Client: The target is an EthD domain-containing protein from Streptomyces, possibly just one domain of it. Its sequence is: MEGTLASYLLAVYTRPKPGSEAEYHRWYDDFHLDEVLQVPDFVTAQRFALIGSEGSQFLGDGSHLAVFSITSDDIGATMTAFQHARKSMATPTCLDIDSVTLSWWRPVGRRAVRSPSADTDAG

The starting design is a 75-residue minibinder: GNIRIRVTLEDGSEMIFDEKDSMSIERRKDGSIKRAFVQSAKPNAFLKIEDDEAVLNRIVNGKFEKYPAKYELLN

Predicted structure:
């Protein structure tokens, strides 16, 4: 892994404090995504809202997921840089701090894609 | 070189970002700023510039605040 460029993900589950949803979304969209993307090797971010879940282990209603893509040849150094940057990040009161769960993911197996459709307008 | 940015808020107050701050600047071919992200560690402020519009983002007493702004490059 060292010296080989690979794609990783950081997944962050959070939710707003009840009643602070609008401020939470503004903060995340307008500020927090960009401050995380300043960390070296972070490339893109996409936020998701929970629309359904099965089982008792998943986070409850109001939960949101932020997925950051990372391209790194030394994921250990990337994780250390993130930890350092995080010490300087302020936590707004609209964030339910007890909800925060982070997980780091490396790729396994092949990247499968759906074959393009053979159908055309001309049939 | 050293890039310094003066930011002026609607109430007339000013902030200056300089080499001590973290800057990511994308320029157009004519040298003007297309997009910029500037972060100060204190008071944890984040300046976002896009297509000649500037917004200063801050967390003040735990509250997320956005301030429309104007900017000028100093040098």
């Amino acid at each position: 892994m060292e010296g080989t460029l690979a794609s990783y993900l950081l997944a962050v589950y959070t939710r707003p404090k009840p009643g602070s949803e609008a401020e939470y979304h503004r903060w995340y969209d307008d500020f927090h995504l960009d401050e995380v993307l300043q960390v070296p090797d972070f490339v893109t971010a996409q936020r998701f809202a929970l629309i359904g879940s099965e089982g008792s282990q998943f986070l409850g209603d109001g939960s949101h997921l932020a997925v950051f893509s990372i391209t790194s040849d030394d994921i250990g150094a990337t994780m250390t840089a993130f930890q350092h940057a995080r010490k300087s990040m302020a936590t707004p009161t609209c964030l339910d701090i007890d909800s925060v769960t982070l997980s780091w993911w490396r790729p396994v197996g092949r990247r499968a894609v759906r074959s393009p459709s053979a159908d055309t307008d001309a049939g | 070189g050293n890039i310094r940015i003066r930011v002026t808020l609607e109430d007339g107050s000013e902030m200056i970002f300089d080499e001590k701050d973290s800057m990511s600047i994308e320029r157009r071919k004519d040298g003007s700023i297309k997009r910029a992200f500037v972060q100060s560690a204190k008071p944890n402020a984040f300046l976002k510039i896009e297509d000649d519009e500037a917004v200063l983002n801050r967390i003040v007493n735990g509250k997320f605040e956005k301030y429309p702004a104007k900017y000028e490059l100093l040098n």

Where does it sit on the target?

Consultant: On a mostly helical surface, where the target's aromatic W27 and F31 lie among acidic E23, D30 and D34, beside a loop carrying A90, P92 and T93. The binder presents a face of beta strands, with its F46, N57, I59 and F64 gathered around target F31 and its K48 and K66 paired with acids. All the structures and binding effects here are computed predictions, not measurements.

Client: What does the binder mutation A41->P do?

Consultant: A41 is in a loop and has no steady contact with the target. Predicted binding is essentially unchanged. Proline makes no contact either, and the loop seems to tolerate its stiffer backbone. The starting design remains the best design so far.

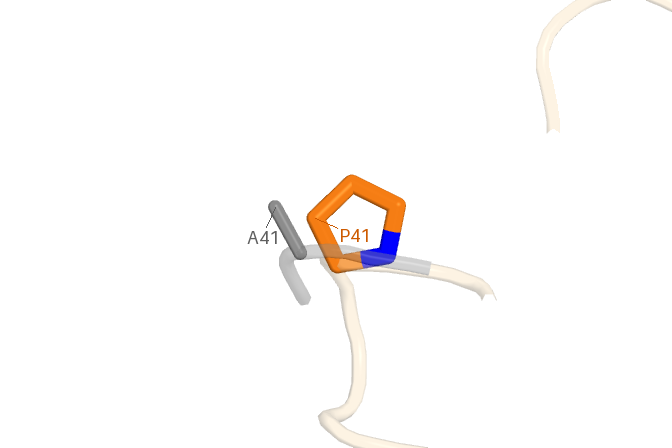
Binder mutation A41->P, with the old side chain gray and the new one orange; target residues, blue in close-ups, are too distant to appear here. The close-ups each come from a single predicted structure, whose polar contacts are dashed; the description keeps to bonds found in a majority of the models.

Client: What about F46->M?

Consultant: F46, on strand 5, rests against target F31 and D34. Computed binding stays about level, so the mutation is not kept. Methionine holds those contacts and reaches target E35, while binder K48 gains a hydrogen bond to the backbone of target D30. A flexible hydrophobic chain can apparently stand in for the ring.

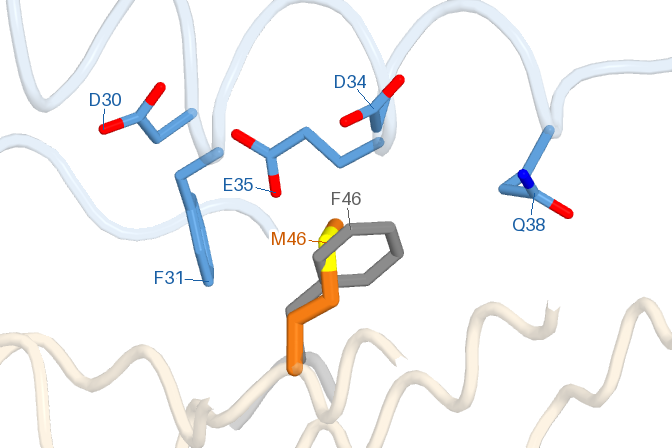
F46->M beside target D30, F31, D34, E35 and Q38.

Client: How does Q39->E/K63->R fare?

Consultant: Q39, on strand 4, grazes target F31, E35 and Q38, and K63, on strand 7, grazes target E23 and T93. The pair is predicted to destabilize the complex greatly and is dropped. No reliable binding arrangement emerges. An added negative charge near target E35 could be repelled, but the two mutations' effects cannot be separated.

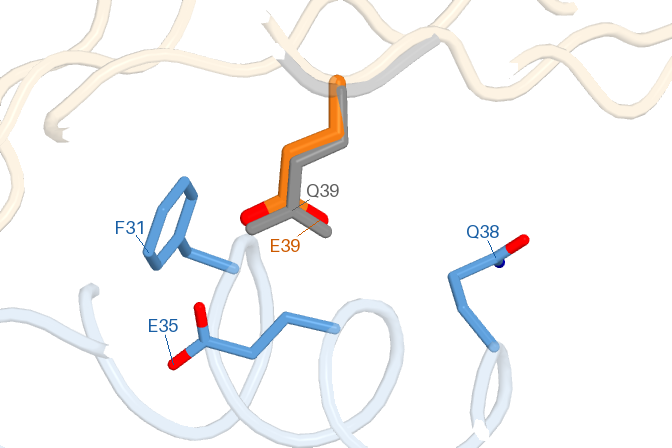
Q39->E near target F31, E35 and Q38.

Client: And F64->M/K66->H?

Consultant: Both are on strand 7. F64 lies against target E23, R26, W27, D30 and F31, and K66 forms a salt bridge with target D30. Computed binding goes down sharply, and the binder's placement becomes uncertain. Methionine lacks the broad aromatic face and histidine is mostly uncharged, so either loss might be responsible.

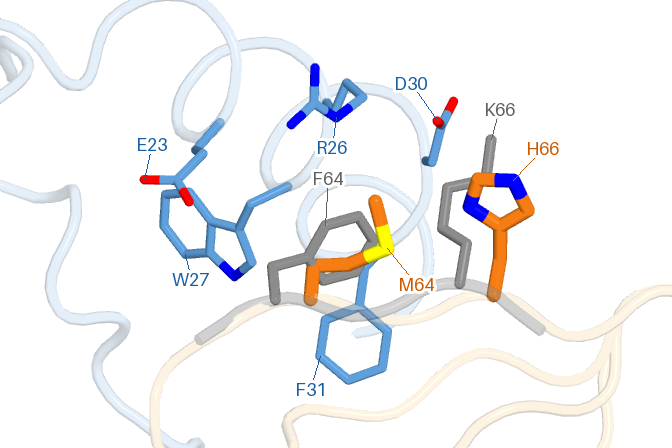
F64->M/K66->H with target E23, R26, W27, D30 and F31.

Client: What happens with F46->E/F64->L?

Consultant: Both binder rings touch target F31, with F46 also meeting D34 and F64 covering the patch around W27. This mutant is strongly disfavored by the calculation, which finds no dependable complex. Glutamate would put an acid beside target D34, and leucine would cover less surface than phenylalanine. Both are plausible costs.

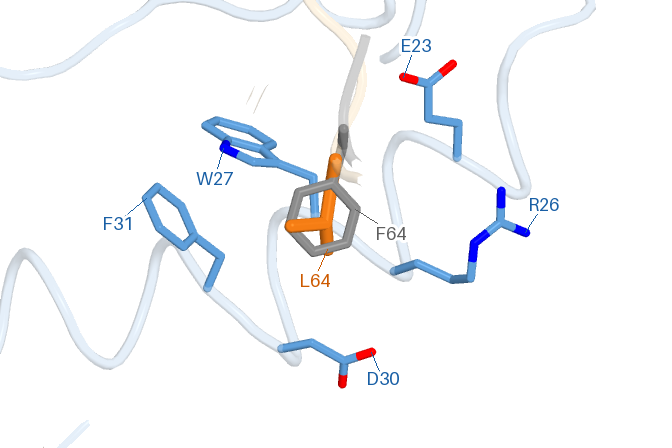
F64->L beside target E23, R26, W27, D30 and F31.

Client: What of N44->R/K63->G?

Consultant: Loop residue N44 only brushes target F31, S88 and A90, and K63 is similarly marginal at target E23 and T93. Predicted binding is greatly reduced, with no clear docking position. Those light contacts explain little, though arginine might crowd the target loop and glycine might loosen the binder's strand.

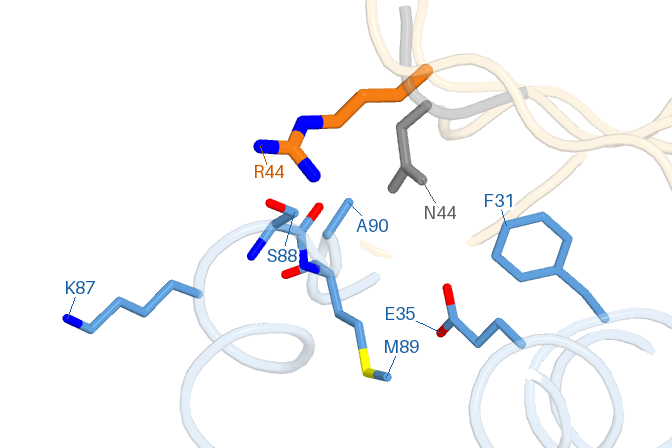
N44->R near target F31, E35, S88, M89 and A90.

Client: And A45->L alone?

Consultant: A45, on strand 5, makes only glancing contact with target F31. Leucine is predicted to weaken binding severely, leaving no trustworthy structure to inspect. The position may have room only for a small side chain, whether because of the interface or the binder's own fold.

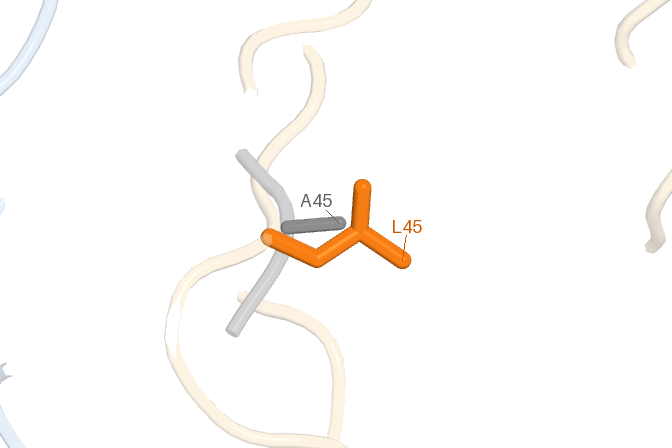
A45->L, with no target residue near enough to be drawn.

Client: How about G1->M/F46->M?

Consultant: G1, at the binder's amino terminus, has no lasting target contact, while F46 touches target F31 and D34. Computed binding goes up, and this becomes the best design so far. M46 again adds target E35, and binder K48 again bonds to the backbone of target D30. Yet F46->M alone was neutral and M1 makes no steady contact, so the contacts don't explain the pair's advantage. Both mutations carry forward.

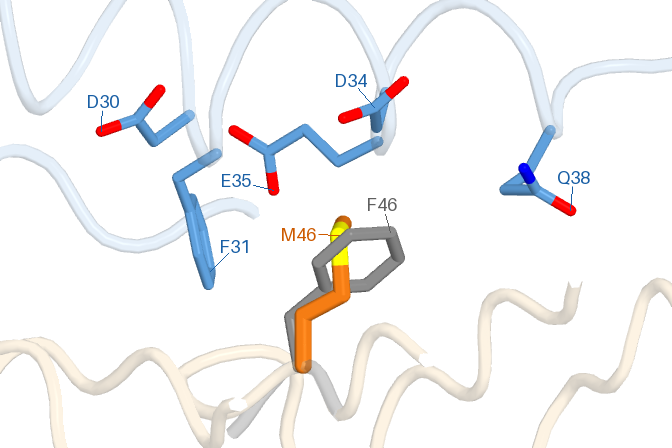
F46->M among target D30, F31, D34, E35 and Q38.

Client: On that background, what does K48->R/F64->N do?

Consultant: K48, on strand 5, has that backbone bond and a salt bridge to target D34. F64 covers target R26, W27, D30 and F31. The mutant is predicted to destabilize the complex heavily, and no convincing arrangement remains. Arginine keeps the charge, whereas asparagine gives up the aromatic surface, so I suspect position 64, though neither change is isolated.

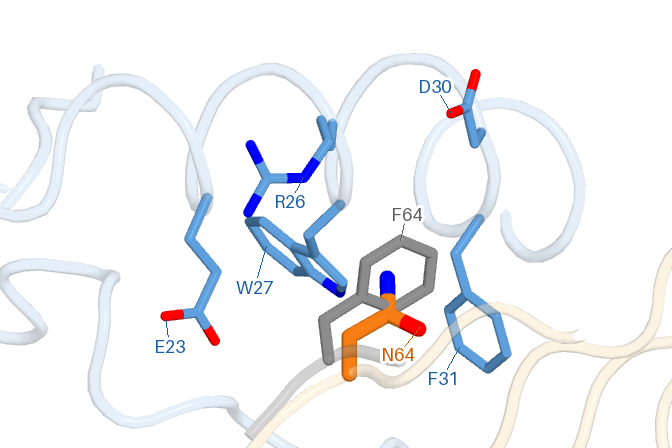
F64->N with target E23, R26, W27, D30 and F31.

Client: What about F37->L/K48->V?

Consultant: F37, on strand 4, leans on target D34, the acid that binder K48 pairs with. Computed binding falls steeply, and the binder has no settled position. Valine can supply neither lysine's salt bridge nor its side-chain hydrogen bond, a likely cost, although leucine may contribute too.

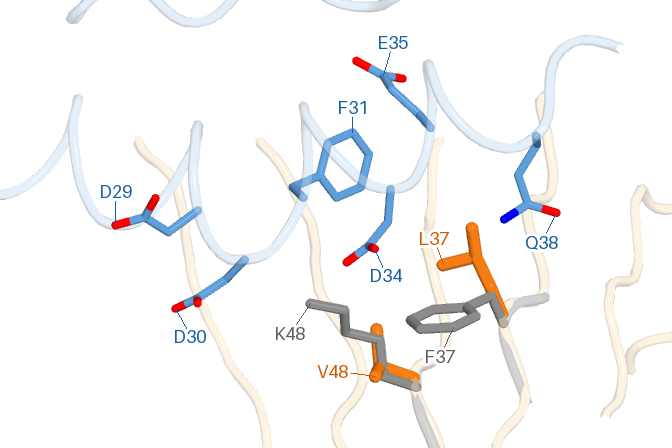
F37->L/K48->V near target D30, F31, D34, E35 and Q38.

Client: And P43->A/G62->L/K66->L?

Consultant: In the binder's loops, P43 touches target S88 and G62 hydrogen-bonds through its backbone to target T93. K66 pairs with target D30. The combination is heavily disfavored by the calculation and yields no reliable geometry. Leucine could distort a turn that needs glycine, the salt bridge is forfeited, and alanine may relax the other loop. Any of these could matter.

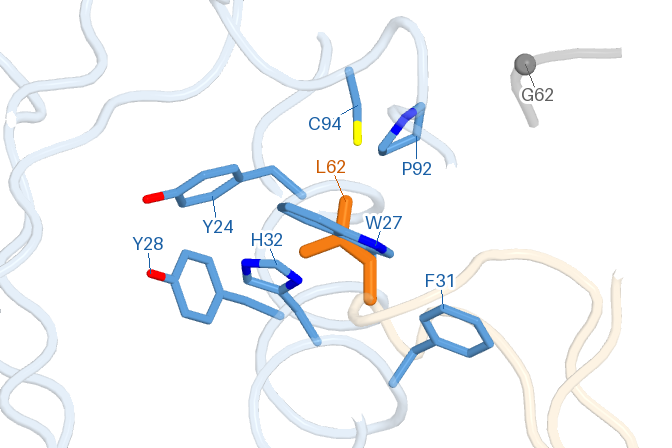
G62->L near target Y24, W27, Y28, F31 and P92.

Client: What does N57->R do?

Consultant: N57, on strand 6, sits against target F31. Predicted binding is much reduced, and the new contacts cannot be assigned with confidence. A long, charged arginine probably fits poorly among the side chains enclosing that ring.

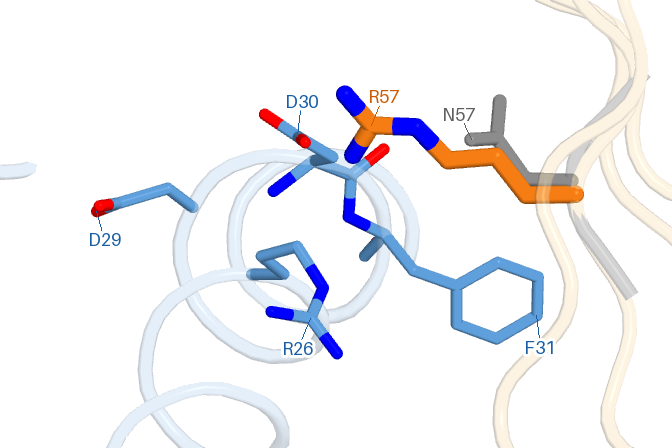
N57->R beside target R26, D29, D30 and F31.

Client: How does P43->S/I59->F turn out?

Consultant: P43 meets target S88, while I59, on strand 6, nestles among target W27, F31, A90 and P92. These mutations are predicted to weaken binding greatly, with no well-defined complex. Phenylalanine may overfill that hydrophobic space, but losing the proline could also hurt.

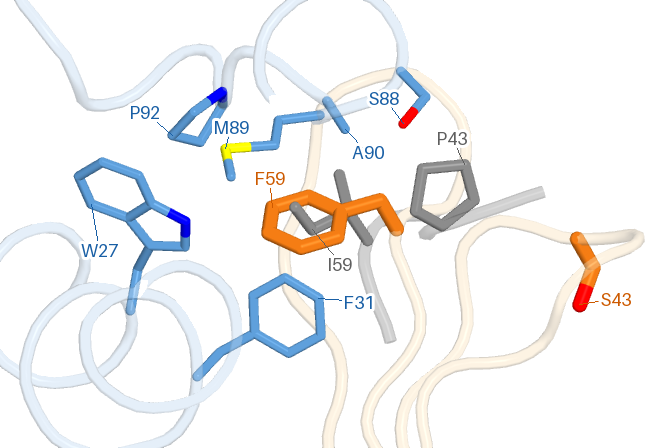
P43->S/I59->F with target W27, F31, S88, M89, A90 and P92.

Client: And I59->L by itself?

Consultant: This replaces the same isoleucine, between the target's aromatic pair and its loop, with an isomer. Computed binding drops a long way, and the placement is again uncertain. Since size and hydrophobicity hardly change, shape is the likely issue. Isoleucine branches next to the backbone, which suits a strand and may fit this space better than leucine or phenylalanine.

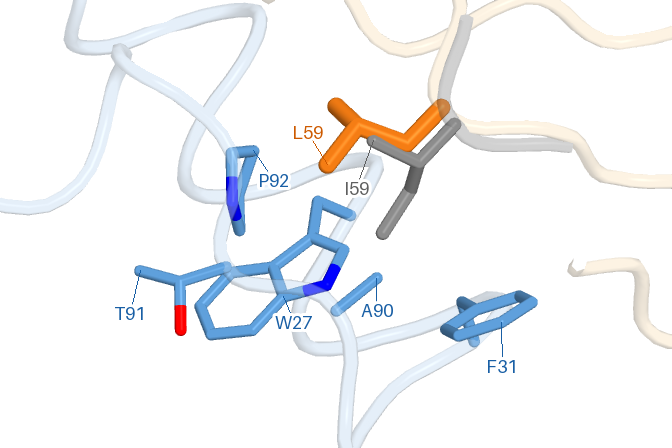
I59->L among target W27, F31, A90, T91 and P92.

Client: What about F37->I?

Consultant: The F37 ring lies against target D34. Isoleucine is predicted to stabilize the complex, and it joins M1 and M46 in the best design so far. It touches the same target residue, so no new contact accounts for the gain. Its compact shape and preference for strands may help. The earlier leucine here came with K48->V, so it offers no clean comparison.

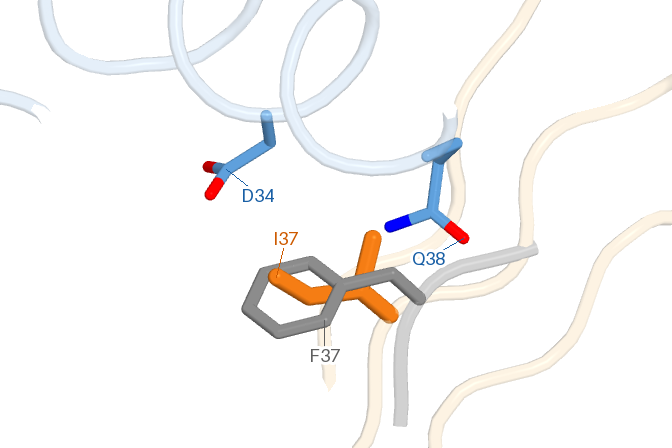
F37->I beside target D34 and Q38.

Client: What if M1->G/M46->F restores those starting residues?

Consultant: M1 has no steady target partner, and M46 touches target F31, D34 and E35. Predicted binding is sharply reduced, so both methionines stay. F46 reaches the same target residues and G1 reaches none, leaving the loss unexplained by contacts. Methionine might fit better alongside binder I37, but position 1 changes too.

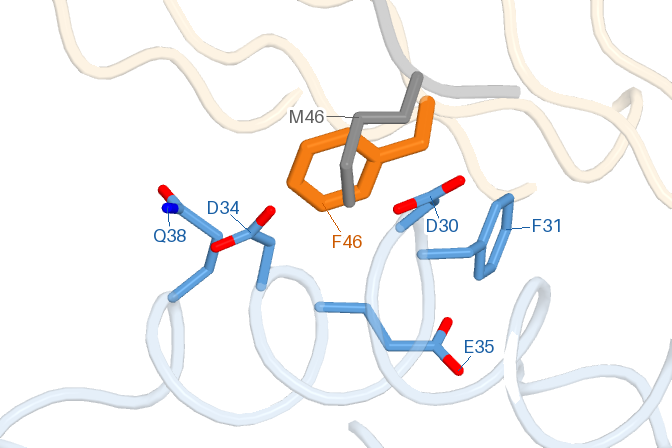
M46->F with target D30, F31, D34, E35 and Q38.

Client: And M46->V?

Consultant: Here only the methionine spanning target F31, D34 and E35 changes. Valine is strongly disfavored by the calculation. It keeps F31 and D34 but misses E35. Binder N57 also loses target F31 and binder F64 loses target D30, while binder S22 and Q39 settle against target Q38, with Q39 meeting E35 as well. The shorter side chain seems to shift the binder at the expense of its central packing.

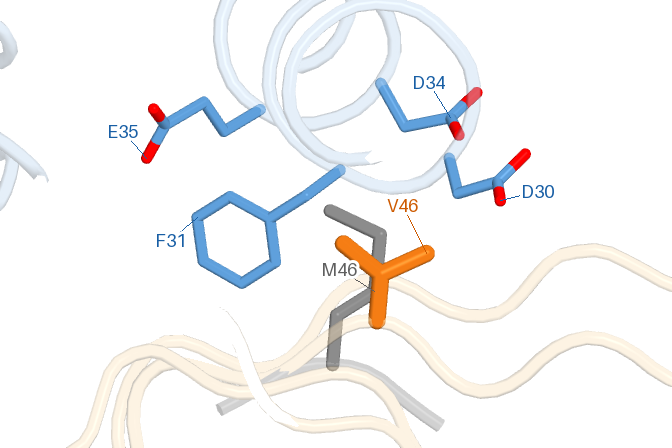
M46->V beside target D30, F31, D34 and E35.

Client: What does K63->E do?

Consultant: In the best design so far, K63 forms a salt bridge with target E23. Computed binding goes far down, with no dependable docking. Reversing the charge probably turns attraction into repulsion. The earlier arginine kept the charge and still fared badly, but it came with Q39->E.

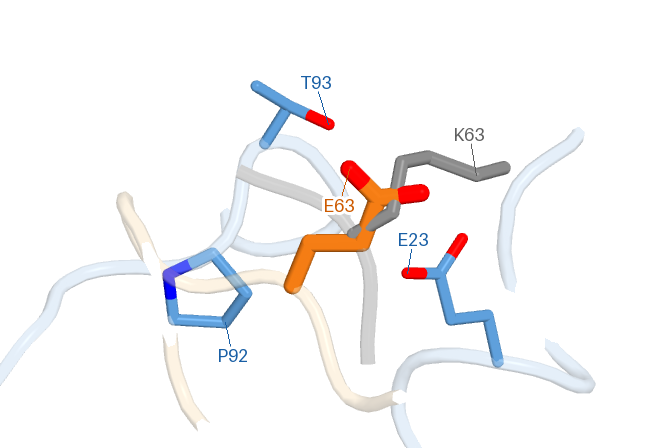
K63->E near target E23, P92 and T93.

Client: How about S22->K/S24->T/R58->K?

Consultant: S22 and S24, on strand 3, just skim target Q38, and R58, on strand 6, has no steady target contact. Together the mutations are predicted to strengthen binding, and all are kept. K22 lies against target Q38 and hydrogen-bonds to its backbone, T24 also hydrogen-bonds to Q38, and K58 still lacks a steady partner. Securing this edge of the site is the likely benefit, though no single mutation can take the credit.

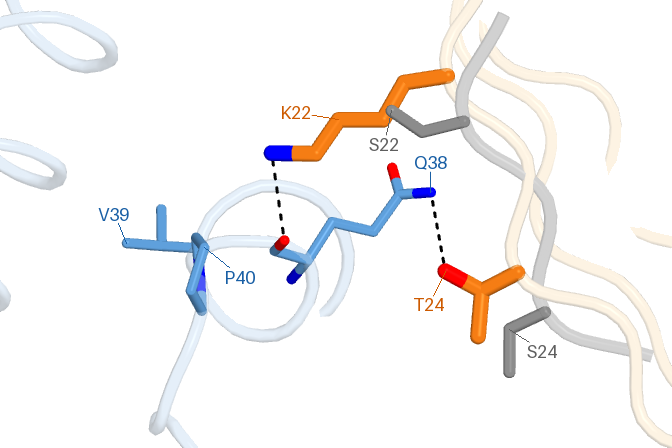
S22->K/S24->T with target Q38, V39 and P40.

Client: Which design is best overall?

Consultant: That one, which carries G1->M/S22->K/S24->T/F37->I/F46->M/R58->K. Its predicted binding is greatly improved over the start, and its interface is modelled with confidence. Its sequence is: MNIRIRVTLEDGSEMIFDEKDKMTIERRKDGSIKRAIVQSAKPNAMLKIEDDEAVLNKIVNGKFEKYPAKYELLN

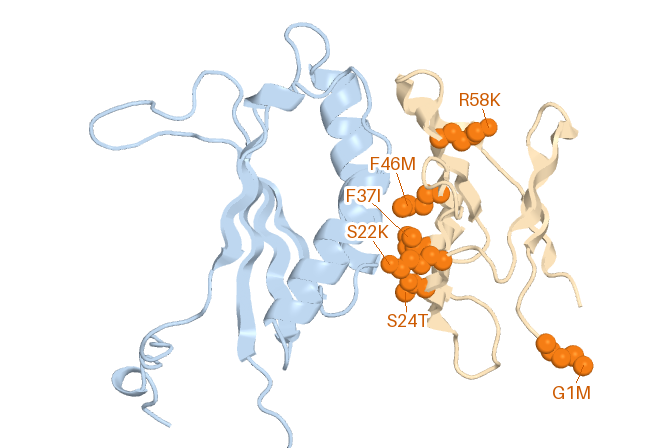
The whole final complex, with the target pale blue, the binder pale orange and the side chains that differ from the start as orange spheres.

Client: So what does this target want from a binder?

Consultant: The predictions favor closely fitted packing around target W27 and F31. On the binder, that means isoleucine at 59, compact asparagine at 57, small alanine at 45 and a long, flexible methionine at 46, whose advantage over phenylalanine appears only together with M1. The F64 ring also looks central, although it is never changed alone.

Around that core, they favor binder lysines at 48, 63 and 66, facing target D34, E23 and D30 respectively. Binder G62 holds target T93 through its backbone. At another edge, binder K22, T24 and I37 engage target Q38, and binder Q39 hydrogen-bonds to target E35.

They argue against placing acids opposite the target's acids, adding bulk at binder positions 45 and 57, shortening 46 to valine, or giving up the ring at 64. At binder position 59, being hydrophobic is not enough, since even leucine is predicted to weaken binding greatly.